Client: The target is elongation factor Tu, with this sequence: MRDPDVEAIFKFIKPEDGGRKLCVSGYRPAHKVCENYLTTGIHHYYDKDIVYPGEFIWGTITFITPEYYPNCLWKGKIITIQEGRKIVGYAEIVKIFNKILRSDNKTEHDNGV

The starting binder is: GEFEFTEEQLDEVRKITRDVVKEYKDEGDSREIIISAAFAEISDYFYDELGFSPEDLLDVYKKSDQLFNIILEILNE

A model of the two together, with the target as the first chain:
Amino acid sequence: MRDPDVEAIFKFIKPEDGGRKLCVSGYRPAHKVCENYLTTGIHHYYDKDIVYPGEFIWGTITFITPEYYPNCLWKGKIITIQEGRKIVGYAEIVKIFNKILRSDNKTEHDNGV
Amino acid sequence: GEFEFTEEQLDEVRKITRDVVKEYKDEGDSREIIISAAFAEISDYFYDELGFSPEDLLDVYKKSDQLFNIILEILNE
């Protein structure tokens, strides 16, 4: 597996509200990374590999095709975590390692369009 | 030397995936909707039906590339 694209804080919906009972590192859900763009990303959780909704959960996401949605992420952006049409959580971007995804150097231009 | 899927498990993964693909394609859903739905149902099979522990699920998810490739093969049929 290649180097991670972003570091994020994860907030999962509780099972009683339709979310997952637990998540493990290697989980590959869909994420809405831009308006009308869903993409698969692989989670790796820091500290421990088995995590539960309600805990403080942070780690990395490695997207499968980041080159298809350049300049769409920034620090503080919240993206969905989905299983099909169902949202099971959210990820807040806290650091962007893969510069192709980062909007702060290119999106001044793109945001101005 | 470590965890490997049995042929029975892989056959069930394929069956689950074909069912998800058929249902979701009939509704016109996107590829990413289908892929993530298939992964979710596959995970539920191992956890709920086969009774895998959370630690055993780590082994399943270490093989997620293999599962993803199976899903893509079926999706592209």
């Amino acid at each position: 597996m290649r180097d991670p694209d972003v570091e994020a804080i994860f907030k999962f919906i509780k099972p009683e509200d339709g979310g997952r009972k637990l998540c493990v590192s290697g989980y590959r859900p869909a994420h809405k990374v831009c308006e009308n763009y869903l993409t698969t990303g692989i989670h790796h959780y820091y500290d421990k590999d088995i995590v539960y909704p309600g805990e403080f959960i942070w780690g990395t996401i490695t997207f499968i095709t980041p080159e298809y949605y350049p300049n769409c992420l920034w620090k503080g952006k919240i993206i969905t975590i989905q299983e099909g049409r169902k949202i099971v959580g959210y990820a807040e971007i806290v650091k962007i390692f893969n510069k192709i995804l980062r909007s702060d150097n290119k999106t001044e231009h793109d945001n101005g369009v | 030397g470590e965890f490997e899927f049995t042929e029975e498990q892989l056959d069930e993964v394929r069956k689950i995936t074909r069912d998800v693909v058929k249902e979701y394609k009939d509704e016109g859903d996107s590829r990413e909707i289908i892929i993530s739905a298939a992964f979710a149902e596959i995970s539920d099979y191992f956890y709920d039906e086969l009774g895998f522990s959370p630690e055993d699920l780590l082994d399943v998810y270490k093989k997620s590339d293999q599962l993803f490739n199976i899903i893509l093969e079926i999706l592209n049929e």

Consultant: The structures and binding effects discussed here are all computed, and none has been tested experimentally.

Client: Is p.Tyr24Asp + p.Pro54Ile predicted to improve on the starting design?

Consultant: No, it is a large predicted step backward. Binder position 24, in helix 1, gives up a faint contact with target Arg85. In helix 3, Ile54 meets target Leu22 and Ile50 as proline does, but neighboring Glu55 loses Ile50. The contacts explain little, though proline may help start this helix.

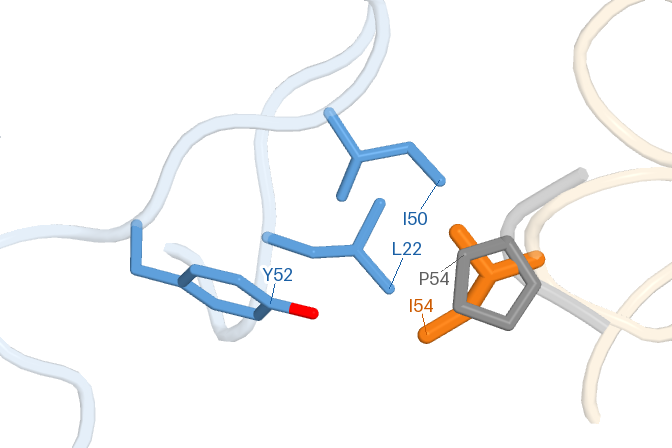
The p.Pro54Ile site with target Leu22, Ile50 and Tyr52, showing the old side chain in gray, the new in orange and target residues in blue. In every panel, a dashed line is a polar contact in that particular model; only those that persist from model to model count as bonds in the text.

Client: Does p.Glu32Arg + p.Ser64Pro leave the binder's affinity intact?

Consultant: No, predicted affinity drops sharply. In binder helix 2, Glu32 hydrogen-bonds to target Thr40, including its backbone. Arginine still lies against target Leu38 and Thr39 but loses those bonds, probably because it cannot accept them as a carboxylate does. Binder Pro64 contacts target Arg28, yet may strain helix 3.

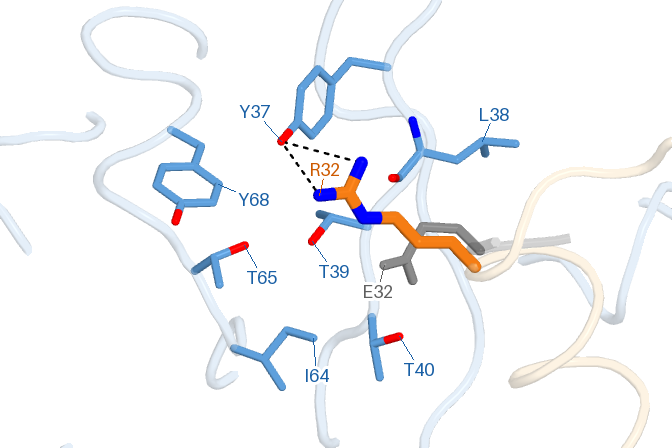
The p.Glu32Arg site with target Leu38, Thr39 and Thr40.

Client: Which way does binding move with p.Pro54Gln + p.Asp65Thr?

Consultant: Steeply downward, the predictions say. Binder Gln54 gains a hydrogen bond to target Tyr52 but leaves the hydrophobic Ile50. Further along helix 3, Thr65 reduces a salt bridge with target Arg28 to a hydrogen bond. Either trade could be costly.

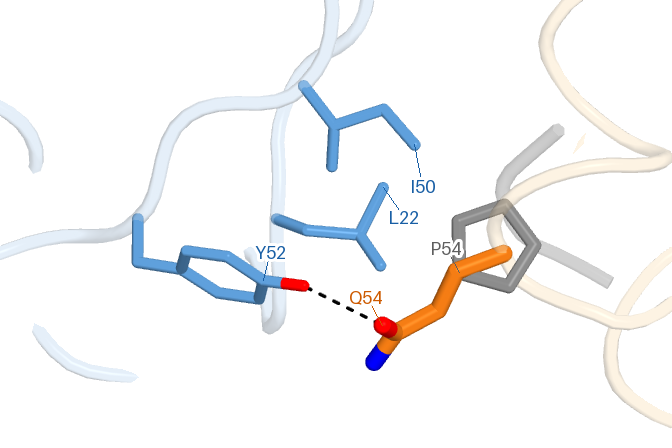
The p.Pro54Gln site with target Leu22, Ile50 and Tyr52.

Client: Does p.Ile33Glu + p.Ser64Asp leave binding intact?

Consultant: No, it is predicted to impair binding badly. Binder Ile33, in helix 2, rests against target Leu38, Gly84 and Arg85. Glutamate loses Arg85 and puts a charge beside the leucine, probably a poor fit. Binder Asp64 forms a salt bridge with target Arg28, but Asp65 loses its own, so the pairing merely moves.

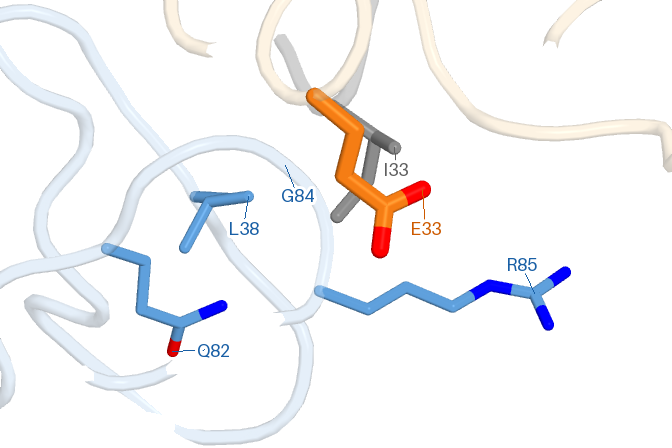
The p.Ile33Glu site with target Leu38, Gly84 and Arg85.

Client: Is p.Tyr47Glu + p.Phe68Tyr expected to beat the starting design?

Consultant: Yes, it is a predicted improvement and becomes the best design so far. In binder helix 2, position 47 exchanges contact with target Lys21 and Leu22 for a salt bridge to Arg20, which loses its hydrogen bond to binder Ser43. In helix 3, Tyr68 keeps a ring against target Arg28, and Ser64 gains a hydrogen bond to the backbone of target Gly26. The charge pairing plausibly helps, but neither mutation is isolated.

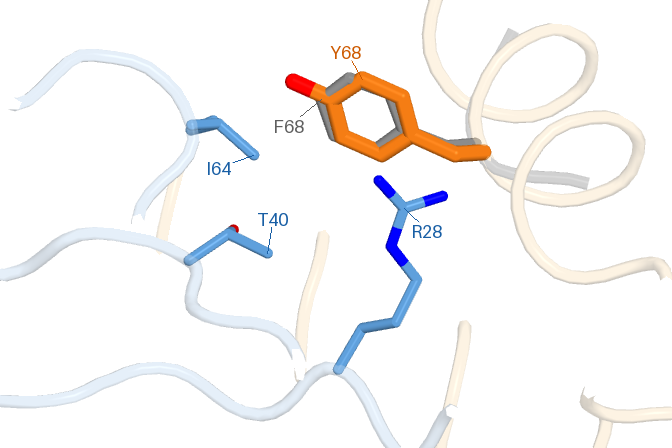
The p.Phe68Tyr site with target Arg28, Thr40 and Ile64.

Client: On that background, is affinity preserved with p.Phe39Met + p.Ser64Met?

Consultant: Predicted affinity actually increases, so both mutations are carried forward. Binder positions 39 and 64, on helices 2 and 3, touch target Arg28 before and after, although the bond to Gly26 goes. Flexible methionines may fit well around the arginine's long side chain.

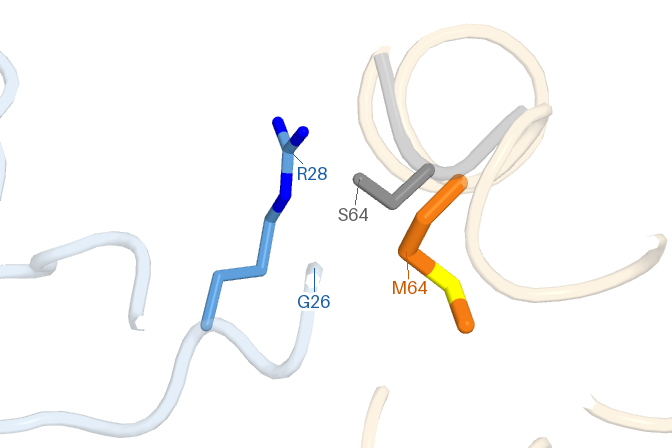
The p.Ser64Met site with target Gly26 and Arg28.

Client: In which direction does p.Ile33His + p.Tyr61Ile shift binding?

Consultant: Far downward in the predictions. Binder His33 keeps isoleucine's neighbors but is more polar. In helix 3, Tyr61 spans target Val24, Gly26 and Tyr27, whereas the shorter isoleucine misses Tyr27. That stretch may need a broad ring, though histidine could share the blame.

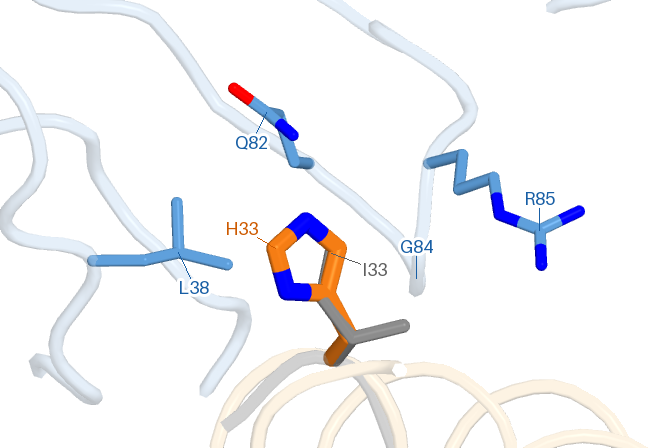
The p.Ile33His site with target Leu38, Gly84 and Arg85.

Client: Does binding hold up with p.Leu58His + p.Tyr68Gln?

Consultant: No, it is predicted to suffer greatly. Binder Leu58, in helix 3, touches target Asp49 and Ile50. Histidine reaches Val24 and hydrogen-bonds to Asp49, but loses Ile50. Binder Gln68 replaces ring contact with a hydrogen bond to target Arg28. The new polar bonds apparently fail to repay the lost packing.

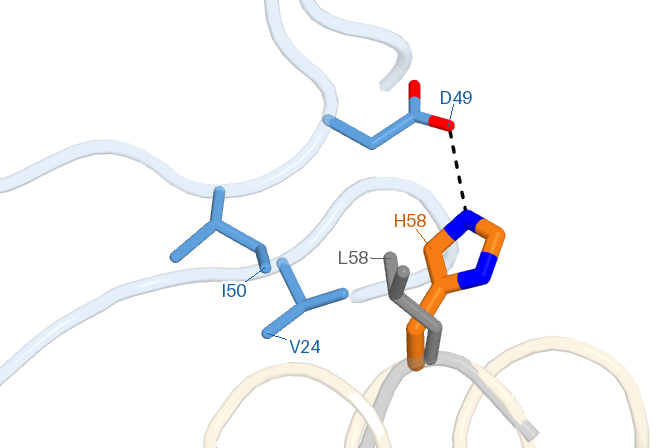
The p.Leu58His site with target Val24, Asp49 and Ile50.

Client: Is p.Asp29Asn + p.Leu58Phe predicted to surpass the best design so far?

Consultant: No, it is a predicted step backward. In the binder loop before helix 2, neutral Asn29 makes only a hydrogen bond to target Arg85, where aspartate makes a salt bridge. Binder Phe58, like histidine, gains target Val24 and loses Ile50, suggesting that a ring sits differently here from leucine.

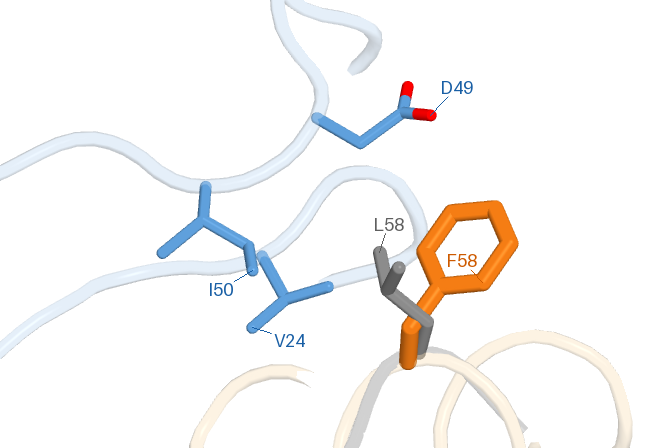
The p.Leu58Phe site with target Val24, Asp49 and Ile50.

Client: Does p.Ile33Leu + p.Glu55Gln leave affinity intact?

Consultant: Yes, predicted affinity is about the same, and neither mutation is retained. Binder Leu33 keeps target Leu38, Gly84 and Arg85, as suits a hydrophobic residue of equal size. Binder position 55 only grazes target Ile50 either way, so its charge seems to matter little.

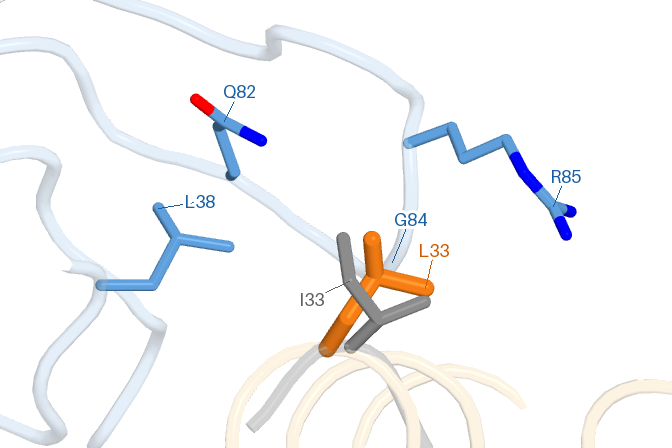
The p.Ile33Leu site with target Leu38, Gly84 and Arg85.

Client: What is the direction of any change with p.Asp26Ala + p.Ile71Val?

Consultant: Upward: predicted binding improves, and this mutant becomes the best design so far. Neither binder position, 26 in helix 1 or 71 in helix 3, has a lasting target contact before or after. Binder Tyr68 does gain contact with target Thr40. The helices may settle differently, but the cause is unclear.

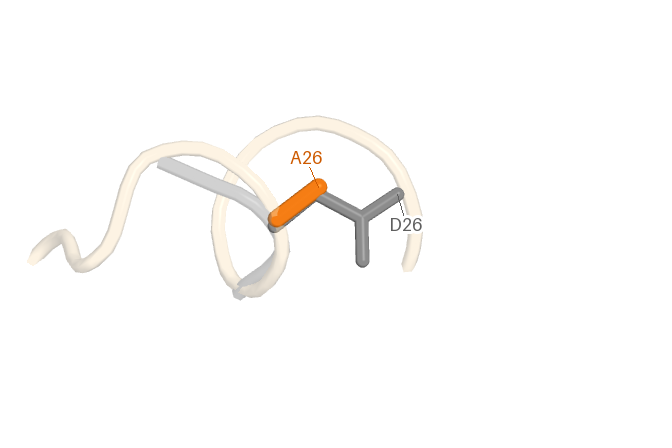
The p.Asp26Ala site, with no target residue close enough to be drawn.

Client: Does p.Met39Lys + p.Pro54Val leave binding intact?

Consultant: No, the predicted loss is large. Binder Lys39 leaves target Arg28, perhaps repelled by its charge, and hydrogen-bonds to Thr40. Binder Val54 keeps target Ile50 but loses Leu22. Elsewhere new hydrogen bonds appear, while binder Asp44 loses a salt bridge to target Arg20 and Tyr68 loses target Thr40.

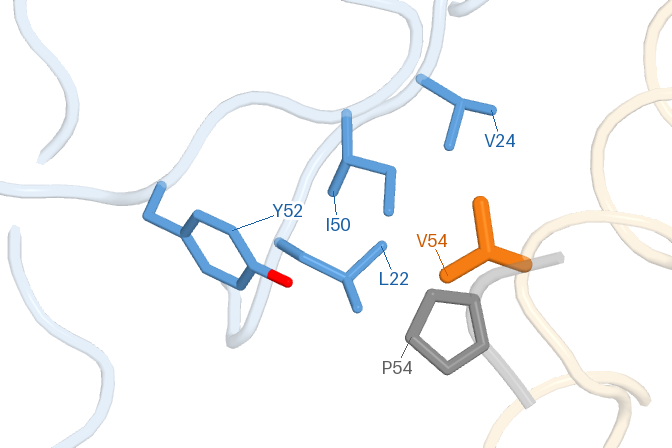
The p.Pro54Val site with target Leu22, Val24, Ile50 and Tyr52.

Client: Is p.Ser36Tyr + p.Leu57Met an advance on the best design so far?

Consultant: No, it is predicted to be far worse. Binder Ser36, in helix 2, nestles against target Ala30 and Glu83 and hydrogen-bonds to the Gly84 backbone, while Leu57 in helix 3 just brushes target Leu22 and Val24. The mutant cannot be placed reliably on the target, so its contacts are unknown. Tyrosine may be too bulky for serine's niche.

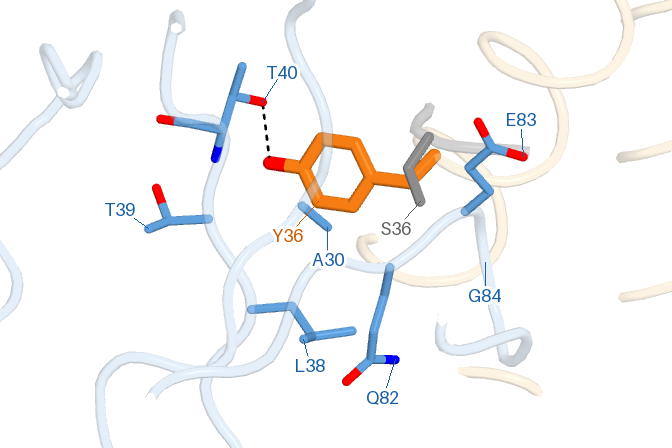
The p.Ser36Tyr site with target Ala30, Glu83 and Gly84.

Client: Is affinity maintained with p.Ile33Val + p.Ser36Asn?

Consultant: No, predicted affinity falls a long way. The shorter binder Val33 retains only target Gly84, losing Leu38 and Arg85. Binder Asn36 keeps target Ala30 but loses Glu83 and the Gly84 hydrogen bond. Size probably matters at both positions.

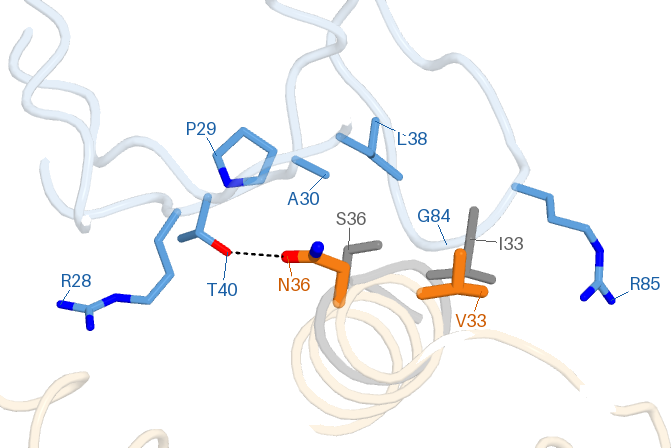
The p.Ile33Val + p.Ser36Asn sites with target Ala30, Leu38, Gly84 and Arg85.

Client: Which way does p.Leu57Phe + p.Leu58Val take binding?

Consultant: Sharply downward, by prediction. Binder Phe57 makes fuller contact with target Leu22, and Val58 keeps Ile50 while adding Val24 and Asp49. These contacts do not explain the decline. Valine's weak preference for helices or crowding by the ring might.

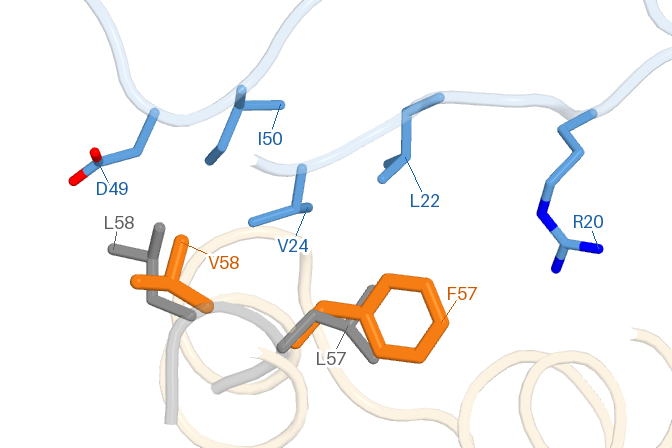
The p.Leu57Phe + p.Leu58Val sites with target Leu22, Val24, Asp49 and Ile50.

Client: Does p.Asp29Arg + p.Met39Gly preserve binding?

Consultant: No, it is predicted to weaken binding severely. Binder Arg29 puts a positive charge beside target Arg85, replacing a salt bridge with likely repulsion. Binder Gly39 loses target Arg28 and may loosen helix 2. The links from binder Asp44 to target Arg20 and binder Tyr68 to target Thr40 also disappear.

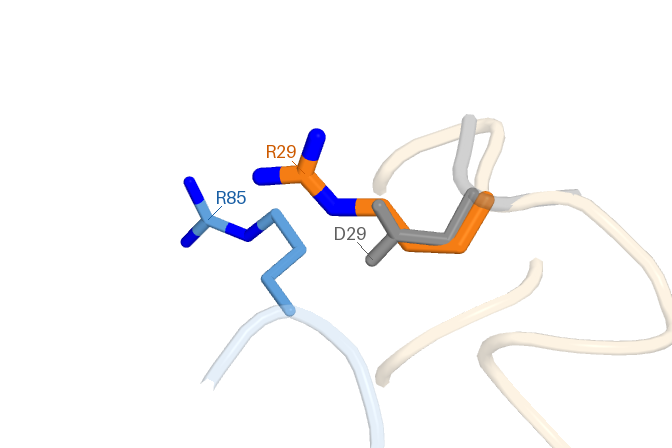
The p.Asp29Arg site with target Arg85.

Client: Which design is best overall?

Consultant: The one carrying p.Asp26Ala + p.Phe39Met + p.Tyr47Glu + p.Ser64Met + p.Phe68Tyr + p.Ile71Val. It is predicted to bind far better than the start, with a confidently modeled interface. Its sequence is: GEFEFTEEQLDEVRKITRDVVKEYKAEGDSREIIISAAMAEISDYFEDELGFSPEDLLDVYKKMDQLYNIVLEILNE

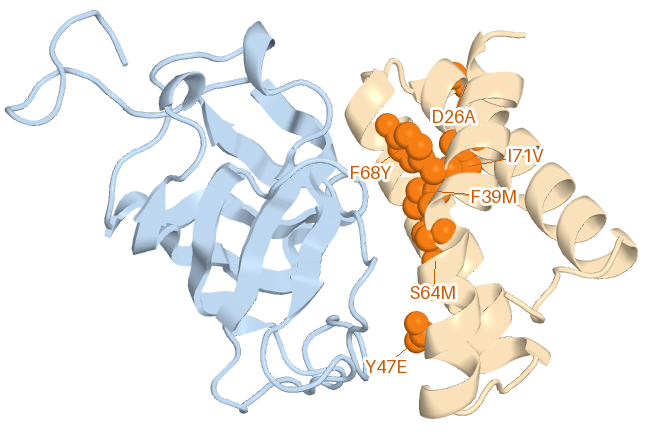
The final complex, with the target in pale blue, the binder in pale orange and side chains that differ from the start as orange spheres.

Client: What does this target want from a binder?

Consultant: The predictions favor acidic partners for its exposed positive charges: binder Asp29 for target Arg85, Asp44 and Glu47 for target Arg20, and Asp48 for target Lys21. Target Arg28 appears to prefer a cradle of flexible hydrophobic and aromatic side chains, supplied by binder Met39, Met64 and Tyr68.

On binder helix 2, they favor Glu32 to hydrogen-bond with target Thr40, isoleucine or leucine at 33 against target Leu38, and a small serine at 36 to bond with the backbone of target Gly84. On helix 3, they favor Pro54 against target Leu22 and Ile50, Leu58 against Ile50, and the Tyr61 ring across target Val24, Gly26 and Tyr27.

They argue against positive charge at binder positions 29, 32 and 39, polar or shorter residues at 33, larger ones at 36, replacing Pro54 or Leu58, and trading packing for a stray hydrogen bond. Because every mutant pairs two mutations, these preferences for individual positions remain inferences.